# Covering a methionine-rich surface on CheX

This site on CheX, a chemotaxis protein from Bacillaceae, sets oily methionines and phenylalanines beside acidic side chains. The chemical problem is to shield the nonpolar surface from water without burying those charges unpartnered.

Target sequence: MSTTVSNTLEDLHGSTIESIKQVLPIPHENITAPELRSELTCQFGVLVGITGSINGKVLYKSDVDFFSSVGELMFGMELEGDMLKSFAGELGNMISGGLCTNVFSKGMTIDITAPTIMEGNMSLSGFKEAIEIVMIFQGGKKLEIGLMID

Starting 70-residue minibinder: DLFRNLSRRQRRFVRFLRRLYGRRGATIELEALDDGLVLRVRPNPDDSVDIVFVFDFDDGVRFLARRRRR

All structures here are computed, and the binding outcomes derive from them rather than from measurements.

Initially, the binder's helix and two of its strands gather around CheX Phe75 and nearby methionines, while binder Arg9 and Arg12 form salt bridges with CheX Asp111 and Glu90, respectively. Each trial mutates the incumbent, meaning the best binder so far, and only improvements are carried forward.

## The helix face

Trial 1. Do Arg12Asn and Leu20Ser reduce the binder's affinity for the target?

Prediction: Yes, affinity seems to decrease. Arg12 pairs with CheX Glu90 and touches its Pro115, while Leu20 covers CheX Phe75, Met77 and Met83. The variant has no reliable placement, perhaps through losing charge, nonpolar surface or both.

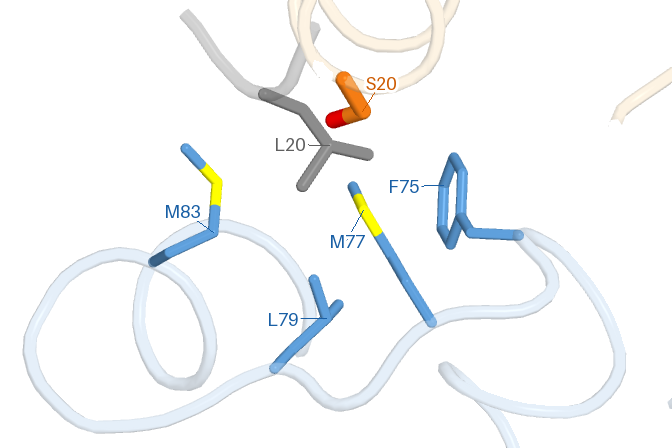
Leu20Ser beside CheX Phe75, Met77, Leu79 and Met83, with the old side chain gray, the new orange and target residues blue. Only one of the repeated predictions is pictured each time, with dashes for its possible hydrogen bonds; the text goes by what most predictions agree on, which may be fewer bonds.

Trial 2. How does binding shift, if at all, with Phe16Thr and Leu17Met?

Prediction: It shifts downward. Phe16 lies against CheX Phe75, Met83, Ser86, Phe87 and Glu90, and Leu17 meets CheX Phe75. The new contacts are uncertain. Threonine probably cannot fill the ring's space, though either mutation could contribute.

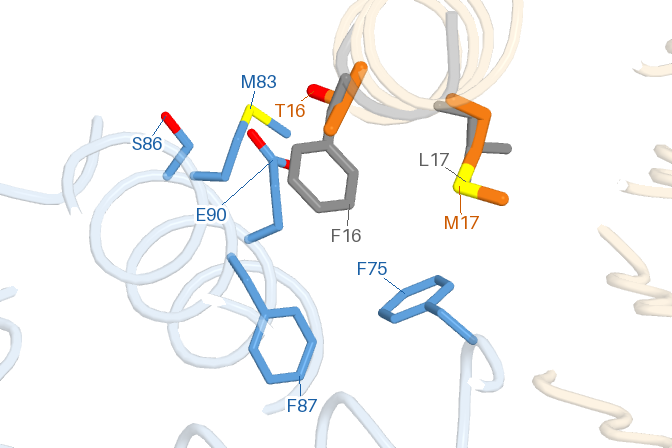
Phe16Thr and Leu17Met, overlaid on the earlier pose, near CheX Phe75, Met83 and Phe87.

Trial 3. Does Phe16Asn alone make this a weaker binder?

Prediction: Yes, a weaker binder is expected. The ring's broad contact gives way to an uncertain pose, suggesting that a small polar amide suits this largely nonpolar spot poorly.

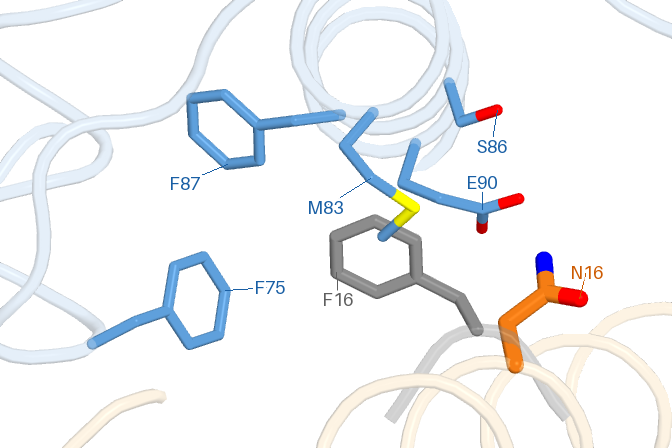
Phe16Asn, overlaid on the earlier pose, near CheX Phe75, Met83 and Phe87.

Trial 4. Do Phe13Met and Leu20Gln reduce affinity?

Prediction: Yes, it seems to decrease. Phe13 rests against CheX Phe75, Glu90 and Met94, and Leu20 occupies oily surroundings. No dependable pose emerges, and the missing ring or the added polarity could be responsible.

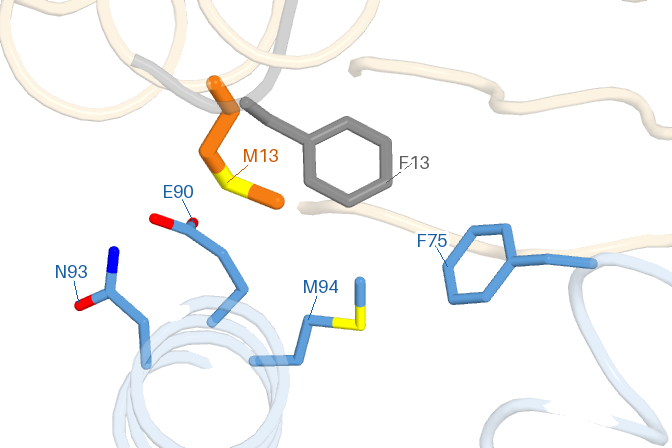
Phe13Met, overlaid on the earlier pose, near CheX Phe75, Glu90 and Met94.

Trial 5. How does binding respond to Arg12Pro with Leu17Gln?

Prediction: It shifts downward. The new arrangement is unclear, but proline cannot keep the salt bridge to CheX Glu90 and may distort the helix, while glutamine replaces a nonpolar partner of CheX Phe75.

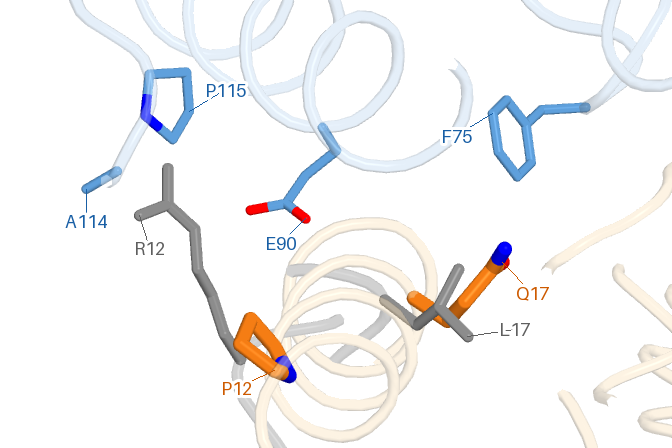
Arg12Pro and Leu17Gln with CheX Phe75, Glu90 and Pro115.

Trial 6. Do Phe16Ile and Val61Leu weaken the binder?

Prediction: Yes, modelled binding is weaker. Phe16 spans the patch around CheX Phe87, and Val61, on the fourth strand, touches CheX Met94. Both replacements are hydrophobic, yet docking becomes uncertain, so shape probably matters too.

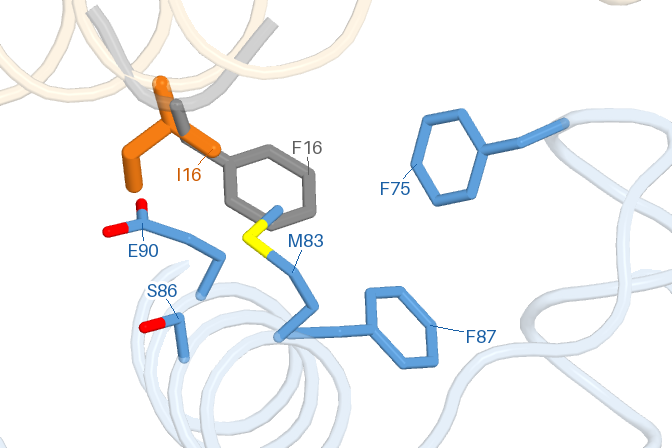
Phe16Ile, overlaid on the earlier pose, near CheX Phe75, Met83 and Phe87.

## The loops and the hydrophobic patch

Trial 7. Does Arg23Gly reduce affinity?

Prediction: No, affinity seems to increase greatly, and this variant becomes the incumbent. Neither residue at this loop position holds a target contact, but binder Phe53 now reaches CheX Met94. Glycine may ease the turn after the helix, helping the fold settle.

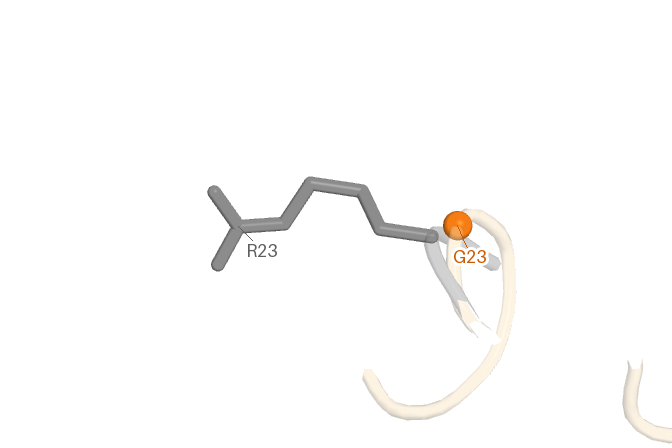
Arg23Gly, with no target residue near enough to draw.

Trial 8. How does binding shift, if at all, with Val61Thr?

Prediction: It shifts sharply downward. Valine sits against CheX Met94, whereas the variant cannot be placed reliably. Threonine is similar in size, which points to its hydroxyl as the likely problem.

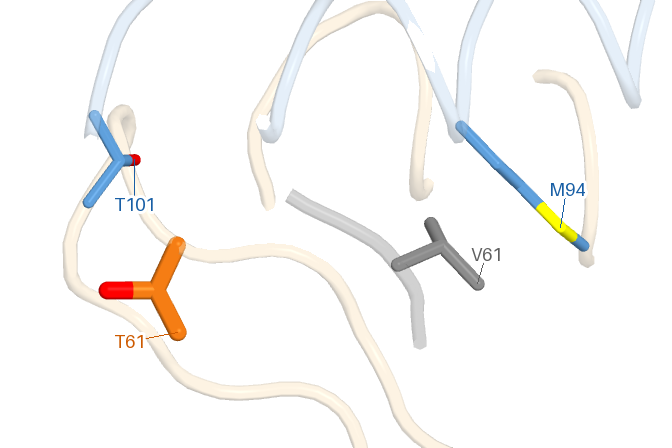
Val61Thr, overlaid on the earlier pose, near CheX Met94 and Thr101.

Trial 9. Does Leu20Asn make this a weaker binder?

Prediction: Yes, a much weaker one is expected. Leucine's fit against CheX Phe75, Met77 and Met83 gives way to an unresolved pose. Those side chains probably offer an amide little compensation for leaving water.

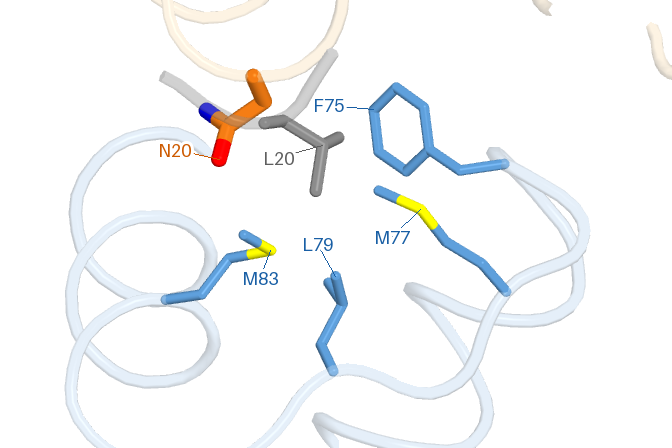
Leu20Asn beside CheX Phe75, Met77, Leu79 and Met83.

Trial 10. Do Arg19Val and Arg66Gln lower affinity?

Prediction: Yes, it seems to fall. On the helix, Val19 keeps arginine's contact with CheX Met83 but loses the hydrogen bond to CheX Ser86. On the fourth strand, Gln66 gives up contact with CheX Met74. Either loss could matter.

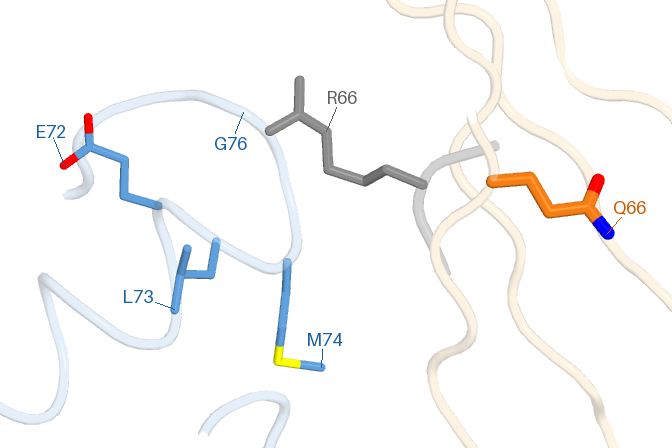
Arg66Gln near CheX Glu72, Leu73, Met74 and Gly76.

Trial 11. What happens to binding with Ile51Phe?

Prediction: It drops steeply. Ile51, on the third strand, leans on CheX Phe75. The variant lacks a trustworthy pose, possibly because the larger ring crowds the interface or the binder's own fold.

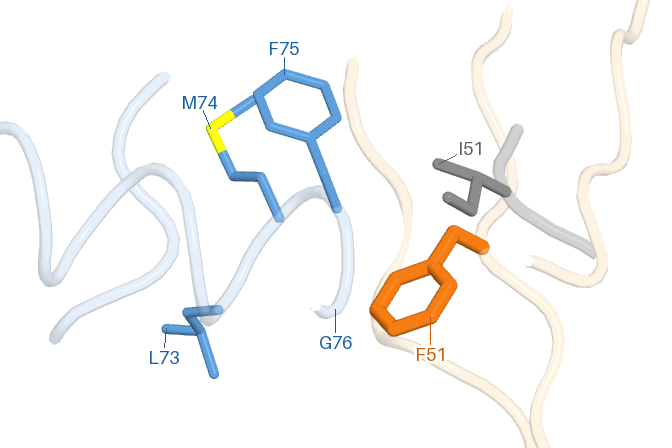
Ile51Phe near CheX Leu73, Met74, Phe75 and Gly76.

Trial 12. Does Leu17Phe weaken the binder?

Prediction: Yes, computed binding is far weaker. Leu17 meets CheX Phe75 from the helix, while phenylalanine's contacts cannot be established. There may be too little room for a rigid ring.

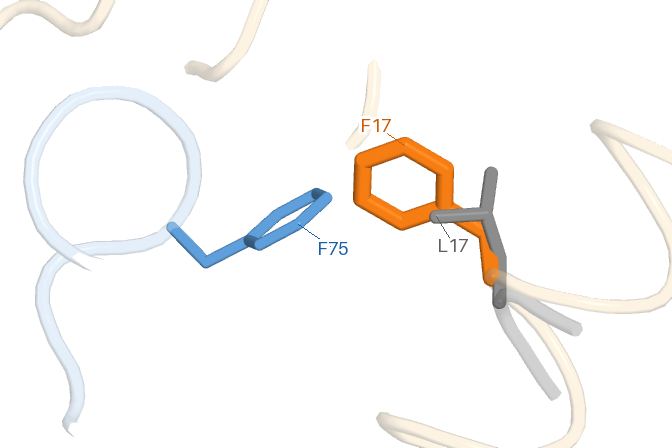
Leu17Phe beside CheX Phe75.

Trial 13. Do Asn5Arg and Leu17Val reduce affinity?

Prediction: No, it seems to increase, and both mutations join the incumbent. Loop position 5 has no consistent target contact before or after, and Val17 touches CheX Phe75 as leucine does. A smaller side chain may fit better, but neither mutation can be credited alone.

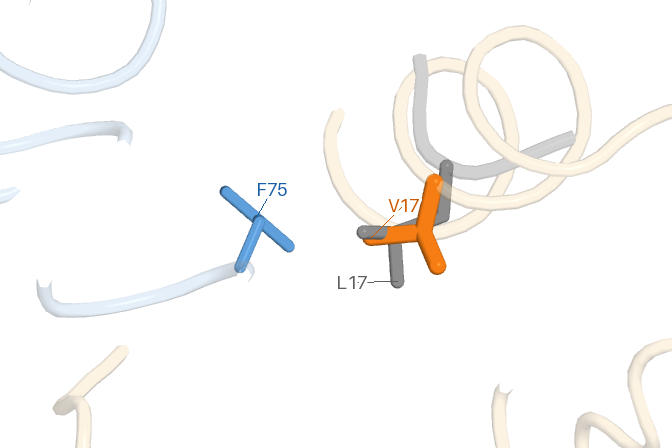
Leu17Val beside CheX Phe75.

## The strands and the helix edge

Trial 14. How does binding shift with Leu33Glu and Val61Thr?

Prediction: It shifts far downward. Position 33, on the first strand, has no lasting target contact either way, while Thr61 loses CheX Met94. Binder Arg9 also loses its salt bridge to CheX Asp111, and Arg19 releases CheX Met83 and Ser86. This agrees with trial 8, though glutamate may also disturb the fold.

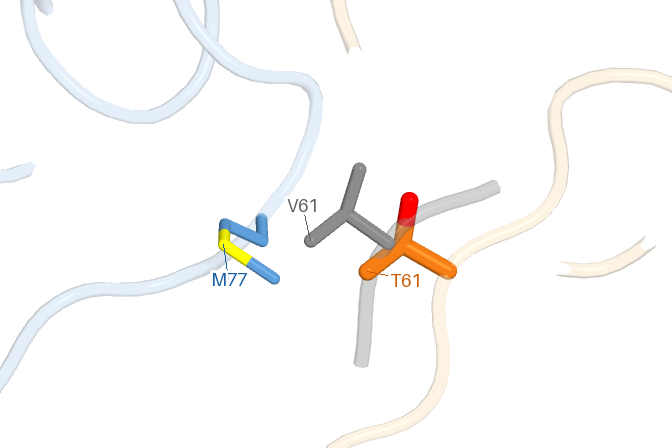
Val61Thr near CheX Met77, with the old binder overlaid on the new pose.

Trial 15. Do Leu20Ser and Phe63Asn make a weaker binder?

Prediction: Yes, a far weaker one is expected. Leu20 covers CheX Phe75, Met77, Leu79 and Met83, and Phe63, on the fourth strand, covers CheX Pro25 and Met74. No convincing pose remains, plausibly because small polar groups cannot replace that packing.

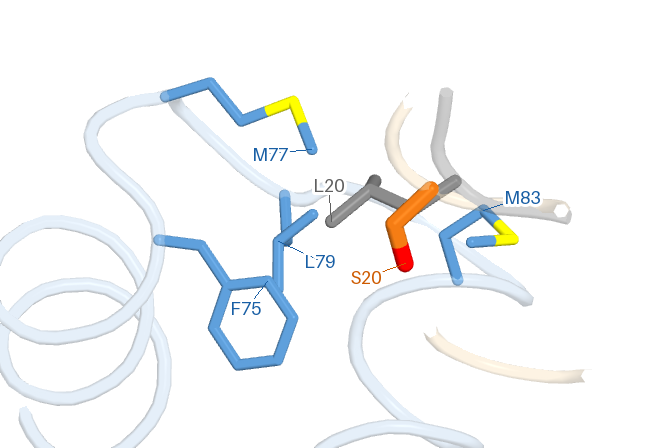
Leu20Ser beside CheX Phe75, Met77, Leu79 and Met83.

Trial 16. Do Phe63Met and Arg66Leu reduce affinity?

Prediction: Yes, it seems to decrease greatly. Met63 retains CheX Met74 but loses CheX Pro25. The incumbent's Arg66 hydrogen-bonds to the backbone of CheX Leu73 and lies along CheX Phe75 and Gly76, and leucine keeps none of this. Either mutation could loosen this edge.

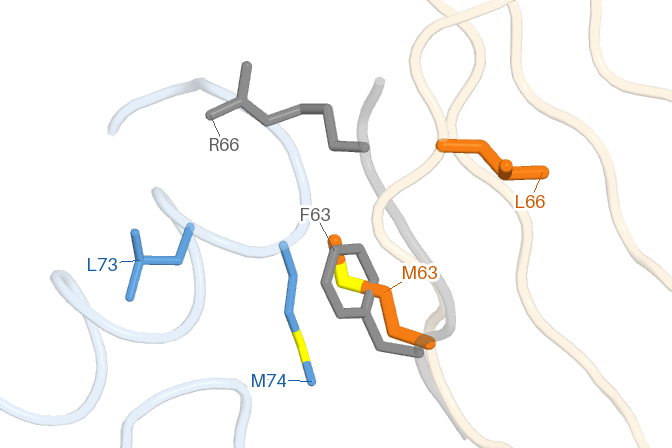
Arg66Leu and Phe63Met near CheX Leu73 and Met74, with the old binder overlaid on the new pose.

Trial 17. How does binding shift, if at all, with Tyr21Phe?

Prediction: It shifts upward, giving a new incumbent. This helix ring still rests on CheX Phe75 and Met77, although its hydrogen bond to the Phe75 backbone disappears, as does binder Val17's contact with that residue. The contacts alone do not explain the gain; perhaps burying the hydroxyl costs more than its bond repays.

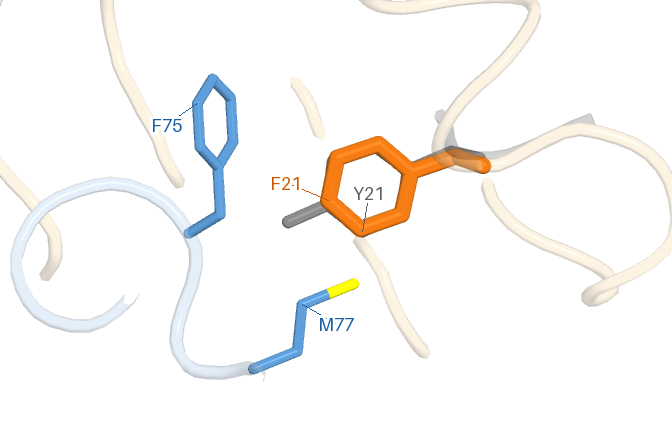
Tyr21Phe beside CheX Phe75 and Met77.

Trial 18. Does Phe53Met weaken the binder?

Prediction: Yes, modelled binding is much weaker. This third-strand position keeps CheX Phe75 but loses CheX Met94. Binder Arg9 and Arg66 lose their hydrogen bonds to the target backbone, and Arg12 leaves CheX Pro115. New contacts, Arg9 with CheX Asn93 and Val17 with CheX Phe75, apparently fail to compensate. The ring may brace the wider interface.

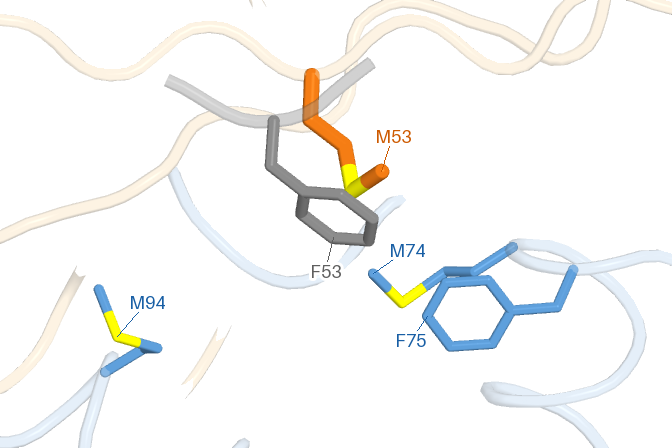
Phe53Met near CheX Met74, Phe75 and Met94.

## What CheX wants from a binder

The best design comes from trial 17. It carries Asn5Arg, Leu17Val, Tyr21Phe and Arg23Gly, and is predicted to bind far better than the start.

Final sequence: DLFRRLSRRQRRFVRFVRRLFGGRGATIELEALDDGLVLRVRPNPDDSVDIVFVFDFDDGVRFLARRRRR

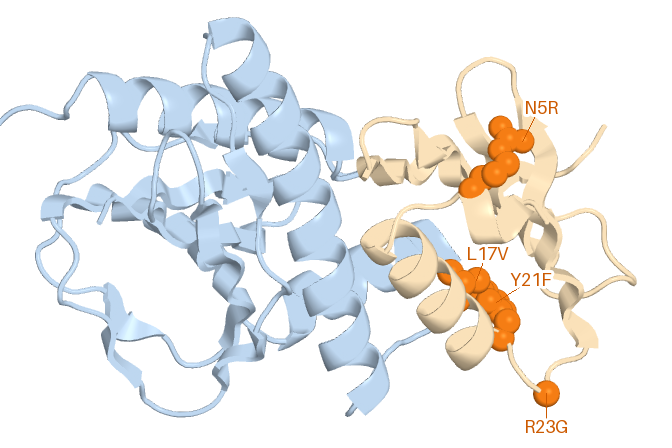
The final complex, with CheX pale blue, the binder pale orange and side chains that differ from the start as orange spheres.

The predictions favor a closely fitted nonpolar cover over CheX Phe75 and the surrounding methionines. The binder's helix supplies aromatic rings at 13, 16 and 21, with leucine at 20. Its strands add branched aliphatic side chains at 51 and 61 and rings at 53 and 63. Single mutations support the choices at 16, 20, 21, 51, 53 and 61, whereas 13 and 63 are tested only alongside other mutations.

Around that cover, the models favor keeping arginines: 9 and 12 for CheX Asp111 and Glu90, and 19 and 66 for hydrogen bonds, although none is tested alone. They also favor glycine at loop position 23, and Arg5 together with Val17.

The predictions argue against polar side chains at 16, 20 and 61, phenylalanine's bulk at 17 and 51, and trading the ring at 53 for a flexible methionine.